# Swaps in a nanobody against a bacterial DUF2218 domain-containing protein

Target, the DUF2218 domain-containing protein: MTTVRADVRTDTPARWAKQLASHLGRKLTQEETPSGPQVVMDGEHGSARCLMDTTRPDVLRLEVEGSSPEVAERLTHVVGSHLERFGQKAGLVVEWHTP

Starting nanobody, numbered sequentially along the chain: QVQLVETGGGLVQPGGSLRLSCTASGFTVRFSRMNWVRQAPGKGLEWLSGISMLDGKPYYADSVKGRFTISRDNAKNTLYLQMNSLQPDDTAVYFCAKHAGYYYDGEFGPTGSGYWGQGTQVTVSS

Structure prediction before any mutation:
Amino acid sequence: MTTVRADVRTDTPARWAKQLASHLGRKLTQEETPSGPQVVMDGEHGSARCLMDTTRPDVLRLEVEGSSPEVAERLTHVVGSHLERFGQKAGLVVEWHTP
Amino acid sequence: QVQLVETGGGLVQPGGSLRLSCTASGFTVRFSRMNWVRQAPGKGLEWLSGISMLDGKPYYADSVKGRFTISRDNAKNTLYLQMNSLQPDDTAVYFCAKHAGYYYDGEFGPTGSGYWGQGTQVTVSS
């Protein structure tokens, strides 16, 4: 299991999470959790999930878990590129760290 | 505040070499998936190469494997693309991109999502 995390500073974490999860849910499985929406990418090369944790008011926490480093990084690219595109005018920046 | 500035393009003869640089500000290259993409005249974006933020492993499109080498200097917050054996069909504007440009199976839309620079022109002509 490979886990990576990004803490994205924003005053509207739930709004970004909703937009991101709704858009990605067209191709990925979308789930709700007590901490926020989650998307799951599942395929022949393994699986990964991204929790969009909105429990803190000034941070959108993105937490990616993958069955391998390759599939985890694929989901970080998908999540990161879409969120940065949506939030570019607002200055959103996604940086991934191992917890 | 995020800025990516590509340099190192120019005119080169077939078979020649160029080294492109991409200097980043507003984020840390080490903690980001970084990519090179290009756009030839009248064509869409083509993903060329990426470097893993997890372990630094390079990845290449088949069209450039063996000719192009991606690298980074984390102390200078800079991404590089060494291009050898250049041919006329390598003529394009070359961009570095944060998260954008990664070709993931084609199911998730355009490769140009995210932050990327203004590009540097590479022209291969005799």
């Amino acid at each position: 299991m490979t886990t990576v995390r990004a803490d994205v500073r924003t005053d509207t974490p739930a709004r970004w999470a909703k937009q991101l999860a709704s858009h990605l849910g067209r191709k990925l499985t979308q789930e709700e959790t007590p901490s926020g929406p989650q998307v799951v990418m599942d395929g022949e090369h393994g699986s990964a999930r991204c929790l969009m944790d909105t429990t803190r008011p000034d941070v959108l926490r993105l937490e990616v878990e993958g069955s391998s480093p390759e599939v985890a990084e694929r989901l970080t690219h998908v999540v990161g590129s879409h969120l940065e595109r949506f939030g570019q005018k607002a200055g959103l920046v996604v940086e991934w760290h191992t917890p | 505040q995020v800025q990516l500035v590509e340099t190192g393009g120019g005119l080169v003869q077939p078979g020649g070499s160029l080294r492109l640089s991409c200097t980043a500000s507003g984020f840390t290259v080490r903690f980001s998936r970084m990519n090179w993409v290009r756009q030839a005249p009248g064509k869409g974006l083509e993903w060329l190469s990426g470097i893993s933020m997890l372990d630094g492993k390079p990845y290449y499109a088949d069209s450039v494997k063996g000719r192009f080498t991606i690298s980074r200097d984390n102390a200078k917050n800079t991404l590089y693309l060494q291009m050898n054996s250049l041919q006329p069909d390598d003529t394009a504007v070359y961009f570095c991109a944060k998260h954008a440009g990664y070709y993931y199976d084609g199911e998730f839309g355009p490769t140009g999502s995210g932050y990327w620079g203004q590009g540097t022109q590479v022209t291969v002509s005799s």

Every structure and effect described here is computed, and none comes from a binding measurement.

## Proline in place of Ser52

Does proline help at the binder's Ser52, a CDR2 residue with no reliably modelled contacts?

Prediction: The variant underperforms in silico, so the starting nanobody remains the working design. Neither has a dependable pose that could explain why.

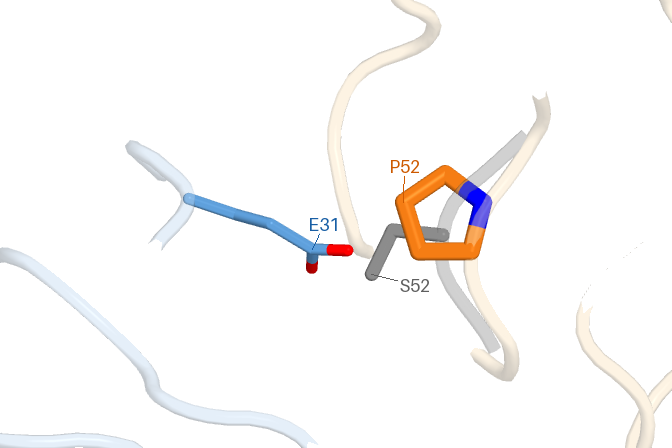
Proline (orange) in place of Ser52 (gray), overlaid near target Glu31 (blue). Throughout, dashed lines are the polar contacts of just the one model drawn; some don't hold up in repeat predictions, and the text doesn't count them.

## Arginine in place of Ser52, tyrosine in place of Phe108

What if Ser52 becomes arginine and CDR3's Phe108, whose contacts are equally uncertain, becomes tyrosine?

Prediction: The predicted effect is negative, and both swaps are dropped. The pose stays unresolved, and neither can be singled out.

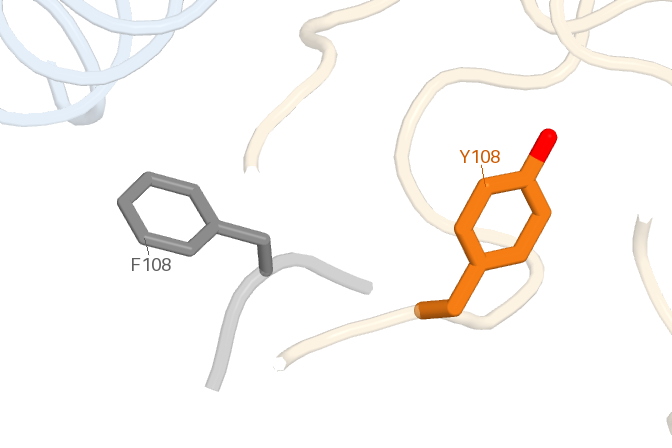
Tyrosine in place of binder Phe108.

## Leucine in place of Tyr115

Can leucine replace the aromatic ring of CDR3's Tyr115, which has no established partner?

Prediction: This is a poorer predicted binder, with no reliable placement to interpret. Tyr115 stays.

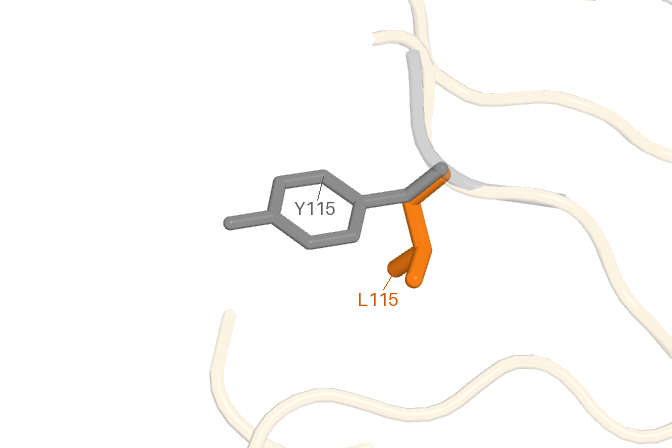
Leucine in place of binder Tyr115.

## Serine in place of Gly114

How does serine fare at neighbouring Gly114, also without defined contacts?

Prediction: It is expected to reduce affinity, for reasons the uncertain pose leaves open. Glycine remains.

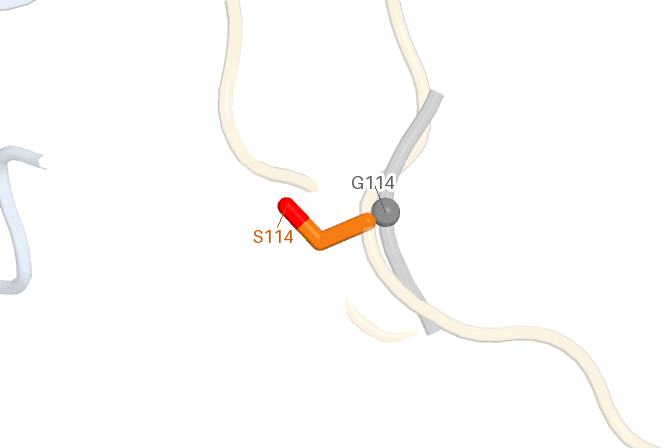
Serine in place of binder Gly114.

## Aspartate in place of Asn35, tyrosine in place of Lys98

What follows from adding a negative charge at CDR1's Asn35 and removing a positive one at CDR3's Lys98, both without clear partners?

Prediction: The pair underperforms in silico and is discarded. With no trustworthy pose, the cause is unknown.

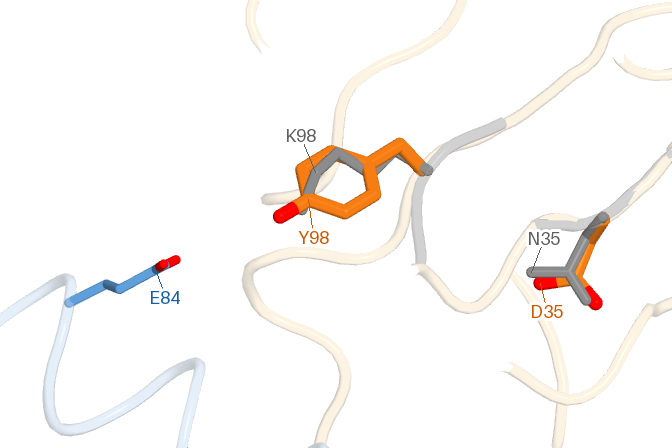
Aspartate in place of Asn35 and tyrosine in place of Lys98, overlaid near target Glu84.

## Valine in place of Lys98, asparagine in place of His99

Do smaller side chains suit these adjacent CDR3 positions, whose contacts are undetermined?

Prediction: The result is a poorer predicted binder, still too uncertainly placed to explain. Neither swap is kept.

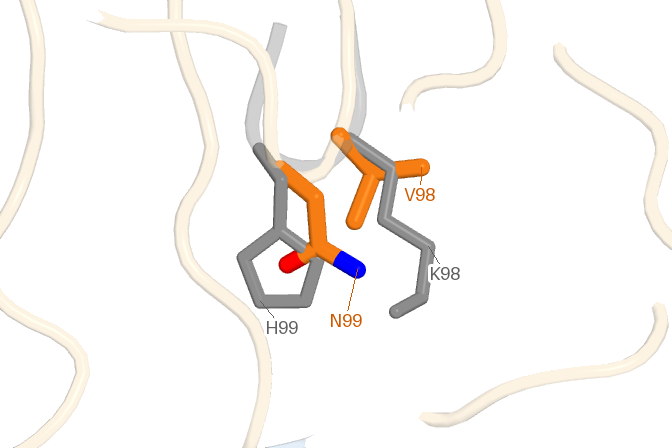
Valine in place of binder Lys98 and asparagine in place of His99.

## Glycine in place of Leu54

What happens when CDR2's Leu54, with no dependable contacts, loses its side chain?

Prediction: The predicted effect is negative, and no clear pose emerges to account for it. Glycine is set aside.

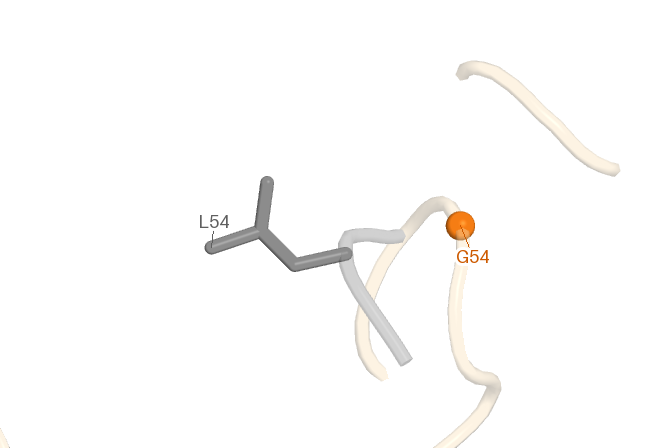
Glycine in place of binder Leu54.

## Isoleucine in place of Leu54, arginine in place of Lys57

Do two conservative swaps matter at CDR2 positions with no established partners?

Prediction: The variant outperforms the start in silico and becomes the working design. It has a credible pose, with Ile54 resting against target Val4 and Glu73, and Arg57 grazing target Glu70. Isoleucine's shape may fit better, or arginine may reach the acid more easily, but their contributions cannot be separated.

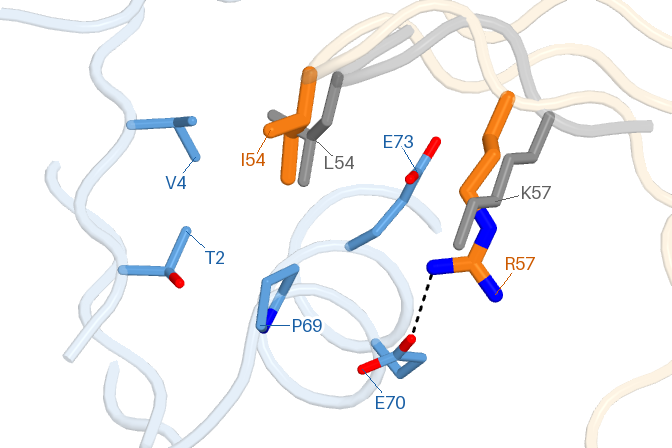
Isoleucine in place of Leu54 and arginine in place of Lys57, with target Thr2, Val4, Pro69, Glu70 and Glu73.

## Valine in place of Met53

CDR2's Met53 lies against target Glu73, Thr76 and Trp96, and its backbone hydrogen-bonds to Glu73. What does a shorter, branched side chain do?

Prediction: Valine is expected to enhance affinity and is kept. It retains the hydrogen bond and the Trp96 contact. Binder Ile54 trades target Val4 for Thr2 and Ala72, while binder His99 loses its packing against target His77. The compact valine may let CDR2 settle more comfortably.

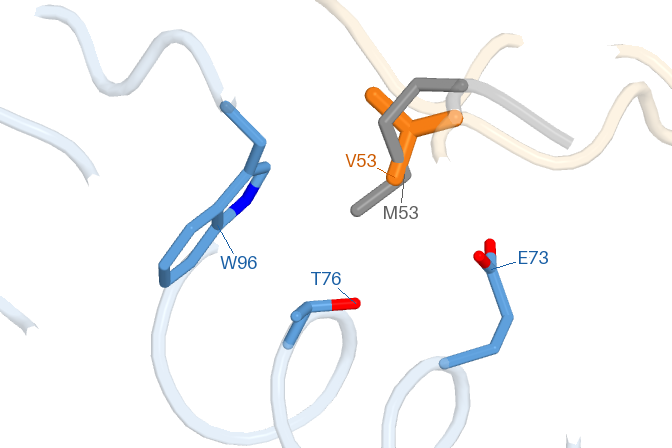
Valine in place of Met53, with target Glu73, Thr76 and Trp96.

## Glutamine in place of Gly114

The backbone of CDR3's Gly114 now hydrogen-bonds to target Gln88. How does glutamine fare here?

Prediction: The predicted effect is strongly negative, so glycine stays. The pose becomes unreliable, perhaps because the loop needs glycine's small size or backbone freedom, which would also fit the serine result.

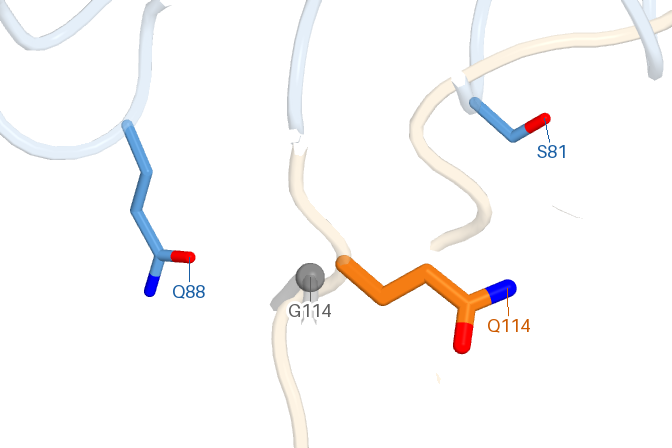
Glutamine in place of Gly114, overlaid near target Ser81 and Gln88.

## Methionine in place of Val53, glycine in place of Glu107

Val53 contacts target Glu73 and Trp96, while CDR3's Glu107 only brushes target Lys27. What if both change?

Prediction: The variant underperforms by a wide margin in silico and is dropped. Met53 keeps valine's contacts and regains target Thr76, and Gly107 still skims Lys27. Binder Thr28 gains a hydrogen bond to target Glu95, but binder His99 loses one to Trp96, and binder Arg33 no longer rests on target His77. These losses may matter, though the large decline cannot be assigned to either swap alone.

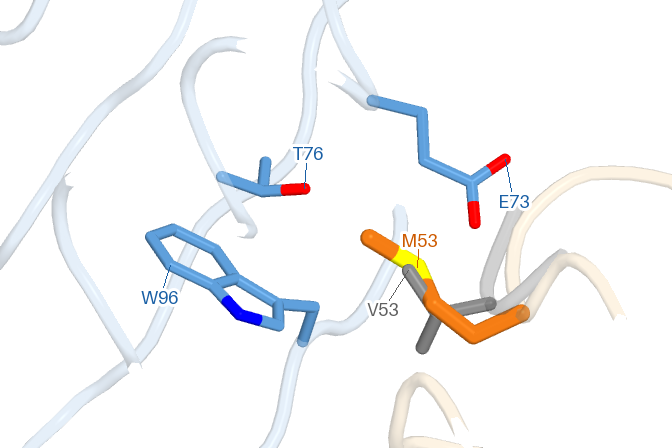
Methionine in place of Val53, with target Glu73, Thr76 and Trp96.

## Tryptophan in place of Phe27, histidine in place of Lys98

CDR1's Phe27 lightly touches target Val93 and Glu95. Binder Lys98 forms a salt bridge with target Glu84 and hydrogen-bonds to the backbone of target Val94. What does replacing both do?

Prediction: It gives a far poorer predicted binder with no dependable pose, and the working design stands. Histidine, shorter and mostly neutral, probably cannot reproduce the salt bridge, although tryptophan's bulk may also contribute.

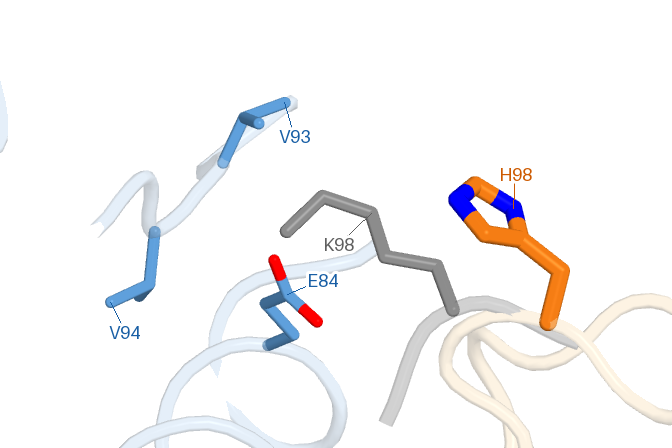
Histidine in place of Lys98, with target Glu84, Val93 and Val94.

## Asparagine in place of Phe31

CDR1's Phe31 leans on target Glu95 and His97 and shares a backbone hydrogen bond with target Trp96. Does a small polar residue suit this spot?

Prediction: The predicted effect is positive, and asparagine joins the working design. It keeps the backbone bond and Glu95 contact but gives up His97, while binder Phe108 loses its packing against target Leu24 and Lys27. An amide may suit the acidic neighbour better, though the contacts alone do not explain the gain.

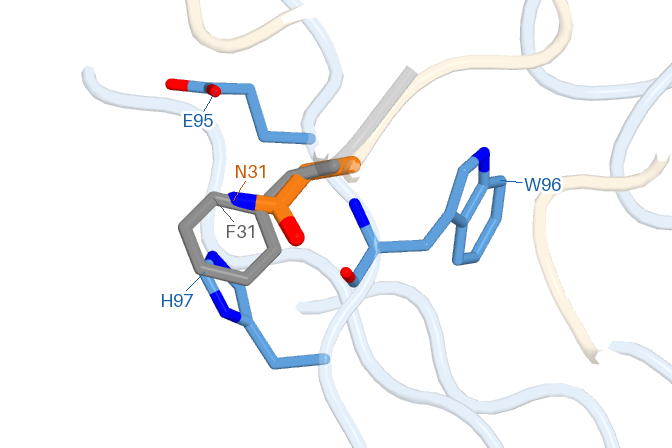
Asparagine in place of Phe31, with target Glu95, Trp96 and His97.

## Threonine in place of Ser52, isoleucine in place of His99

Binder Ser52 hydrogen-bonds to target Glu73. Binder His99 nestles against target Gly80, Ser81 and Val94, hydrogen-bonding to Glu84, Trp96 and, through its backbone, His77. Can branched residues serve instead?

Prediction: The pair is expected to reduce affinity sharply and is rejected. No reliable pose remains. Isoleucine cannot make histidine's side-chain hydrogen bonds, but either swap could be responsible.

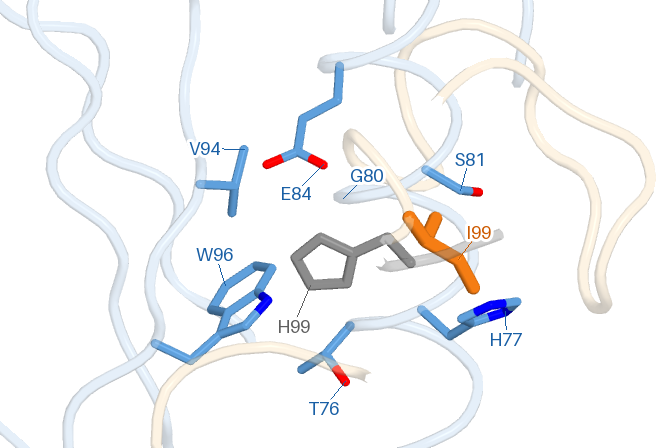
Isoleucine in place of His99, overlaid near target Thr76, His77, Gly80, Ser81, Glu84, Val94 and Trp96.

## Methionine in place of Ser113

CDR3's Ser113 just reaches target Arg85. What does a longer, hydrophobic side chain bring?

Prediction: Methionine greatly underperforms in silico, so serine stays. The placement becomes uncertain, possibly because this stretch has little room for bulk.

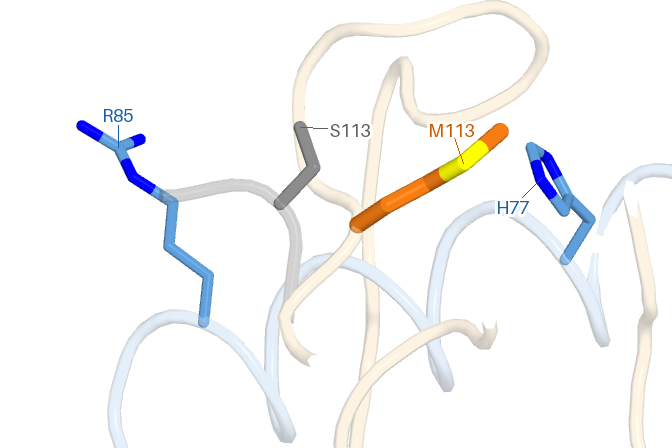
Methionine in place of Ser113, overlaid near target His77 and Arg85.

## Threonine in place of Ser52

What does threonine do on its own at Ser52, the CDR2 hydrogen-bond partner of target Glu73?

Prediction: This is a much poorer predicted binder, without a trustworthy pose, and serine is retained. Threonine keeps a hydroxyl, so its extra methyl may crowd the site. Because this swap alone causes a large decline, the effect of isoleucine in place of His99 remains unknown.

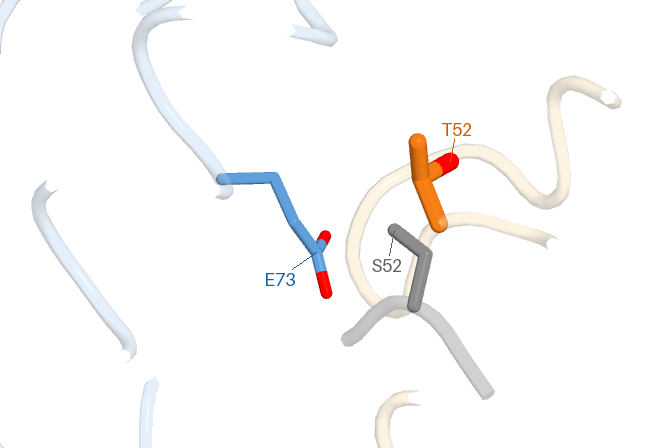
Threonine in place of Ser52, with target Glu73.

## Serine in place of Arg30

CDR1's Arg30 makes no lasting contact with the target. Does swapping it for serine matter?

Prediction: Serine is expected to enhance affinity greatly and is kept. It has no steady contact either, but binder Asn31 gains a hydrogen bond to target Glu95, and binder Ile54 meets target Pro69. The benefit seems indirect, perhaps through better seating of the loops.

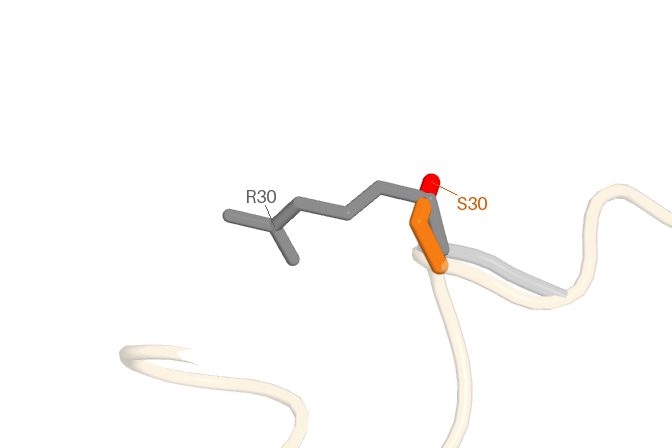
Serine in place of binder Arg30.

## What does this target want from a binder?

The best design, a far better predicted binder than the start, carries Ser30, Asn31, Val53, Ile54 and Arg57: QVQLVETGGGLVQPGGSLRLSCTASGFTVSNSRMNWVRQAPGKGLEWLSGISVIDGRPYYADSVKGRFTISRDNAKNTLYLQMNSLQPDDTAVYFCAKHAGYYYDGEFGPTGSGYWGQGTQVTVSS

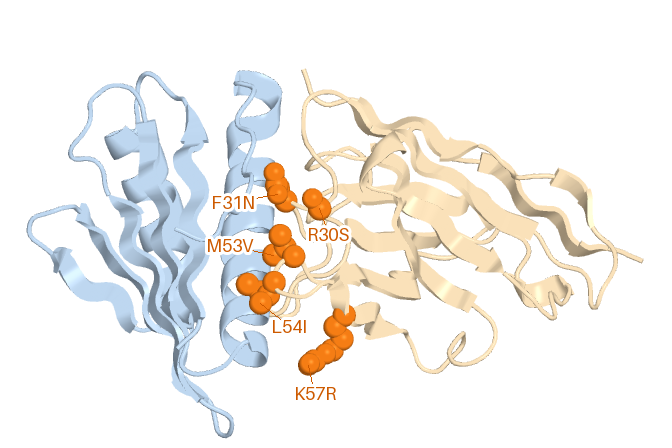
The final complex, with the target pale blue, the binder pale orange and side chains that differ from the start as orange spheres.

The predictions favor basic and polar partners for the target's acids. Binder Arg33 and Ser52 engage Glu73, Arg57 pairs with Glu70, Lys98 and His99 hold Glu84, and Asn31 and the Thr28 backbone hydrogen-bond to Glu95.

They also favor branched hydrophobic residues in CDR2, with Val53 against target Trp96 and Ile54 against target Thr2, Val4, Pro69 and Glu73. Position 30 does better with serine than arginine. In CDR3, Tyr102, Tyr103 and Tyr104 cover the target helix from Arg74 to His82, though no variant tests them. Binder Tyr115 lies against target Glu84 and Gln88 and hydrogen-bonds to the backbone of target Leu92.

The predictions argue against proline or even threonine in place of Ser52, added bulk at Ser113 or Gly114, glycine at position 54 and leucine in place of Tyr115. They also support keeping Lys98 and His99, with less certainty, since those change only alongside other swaps.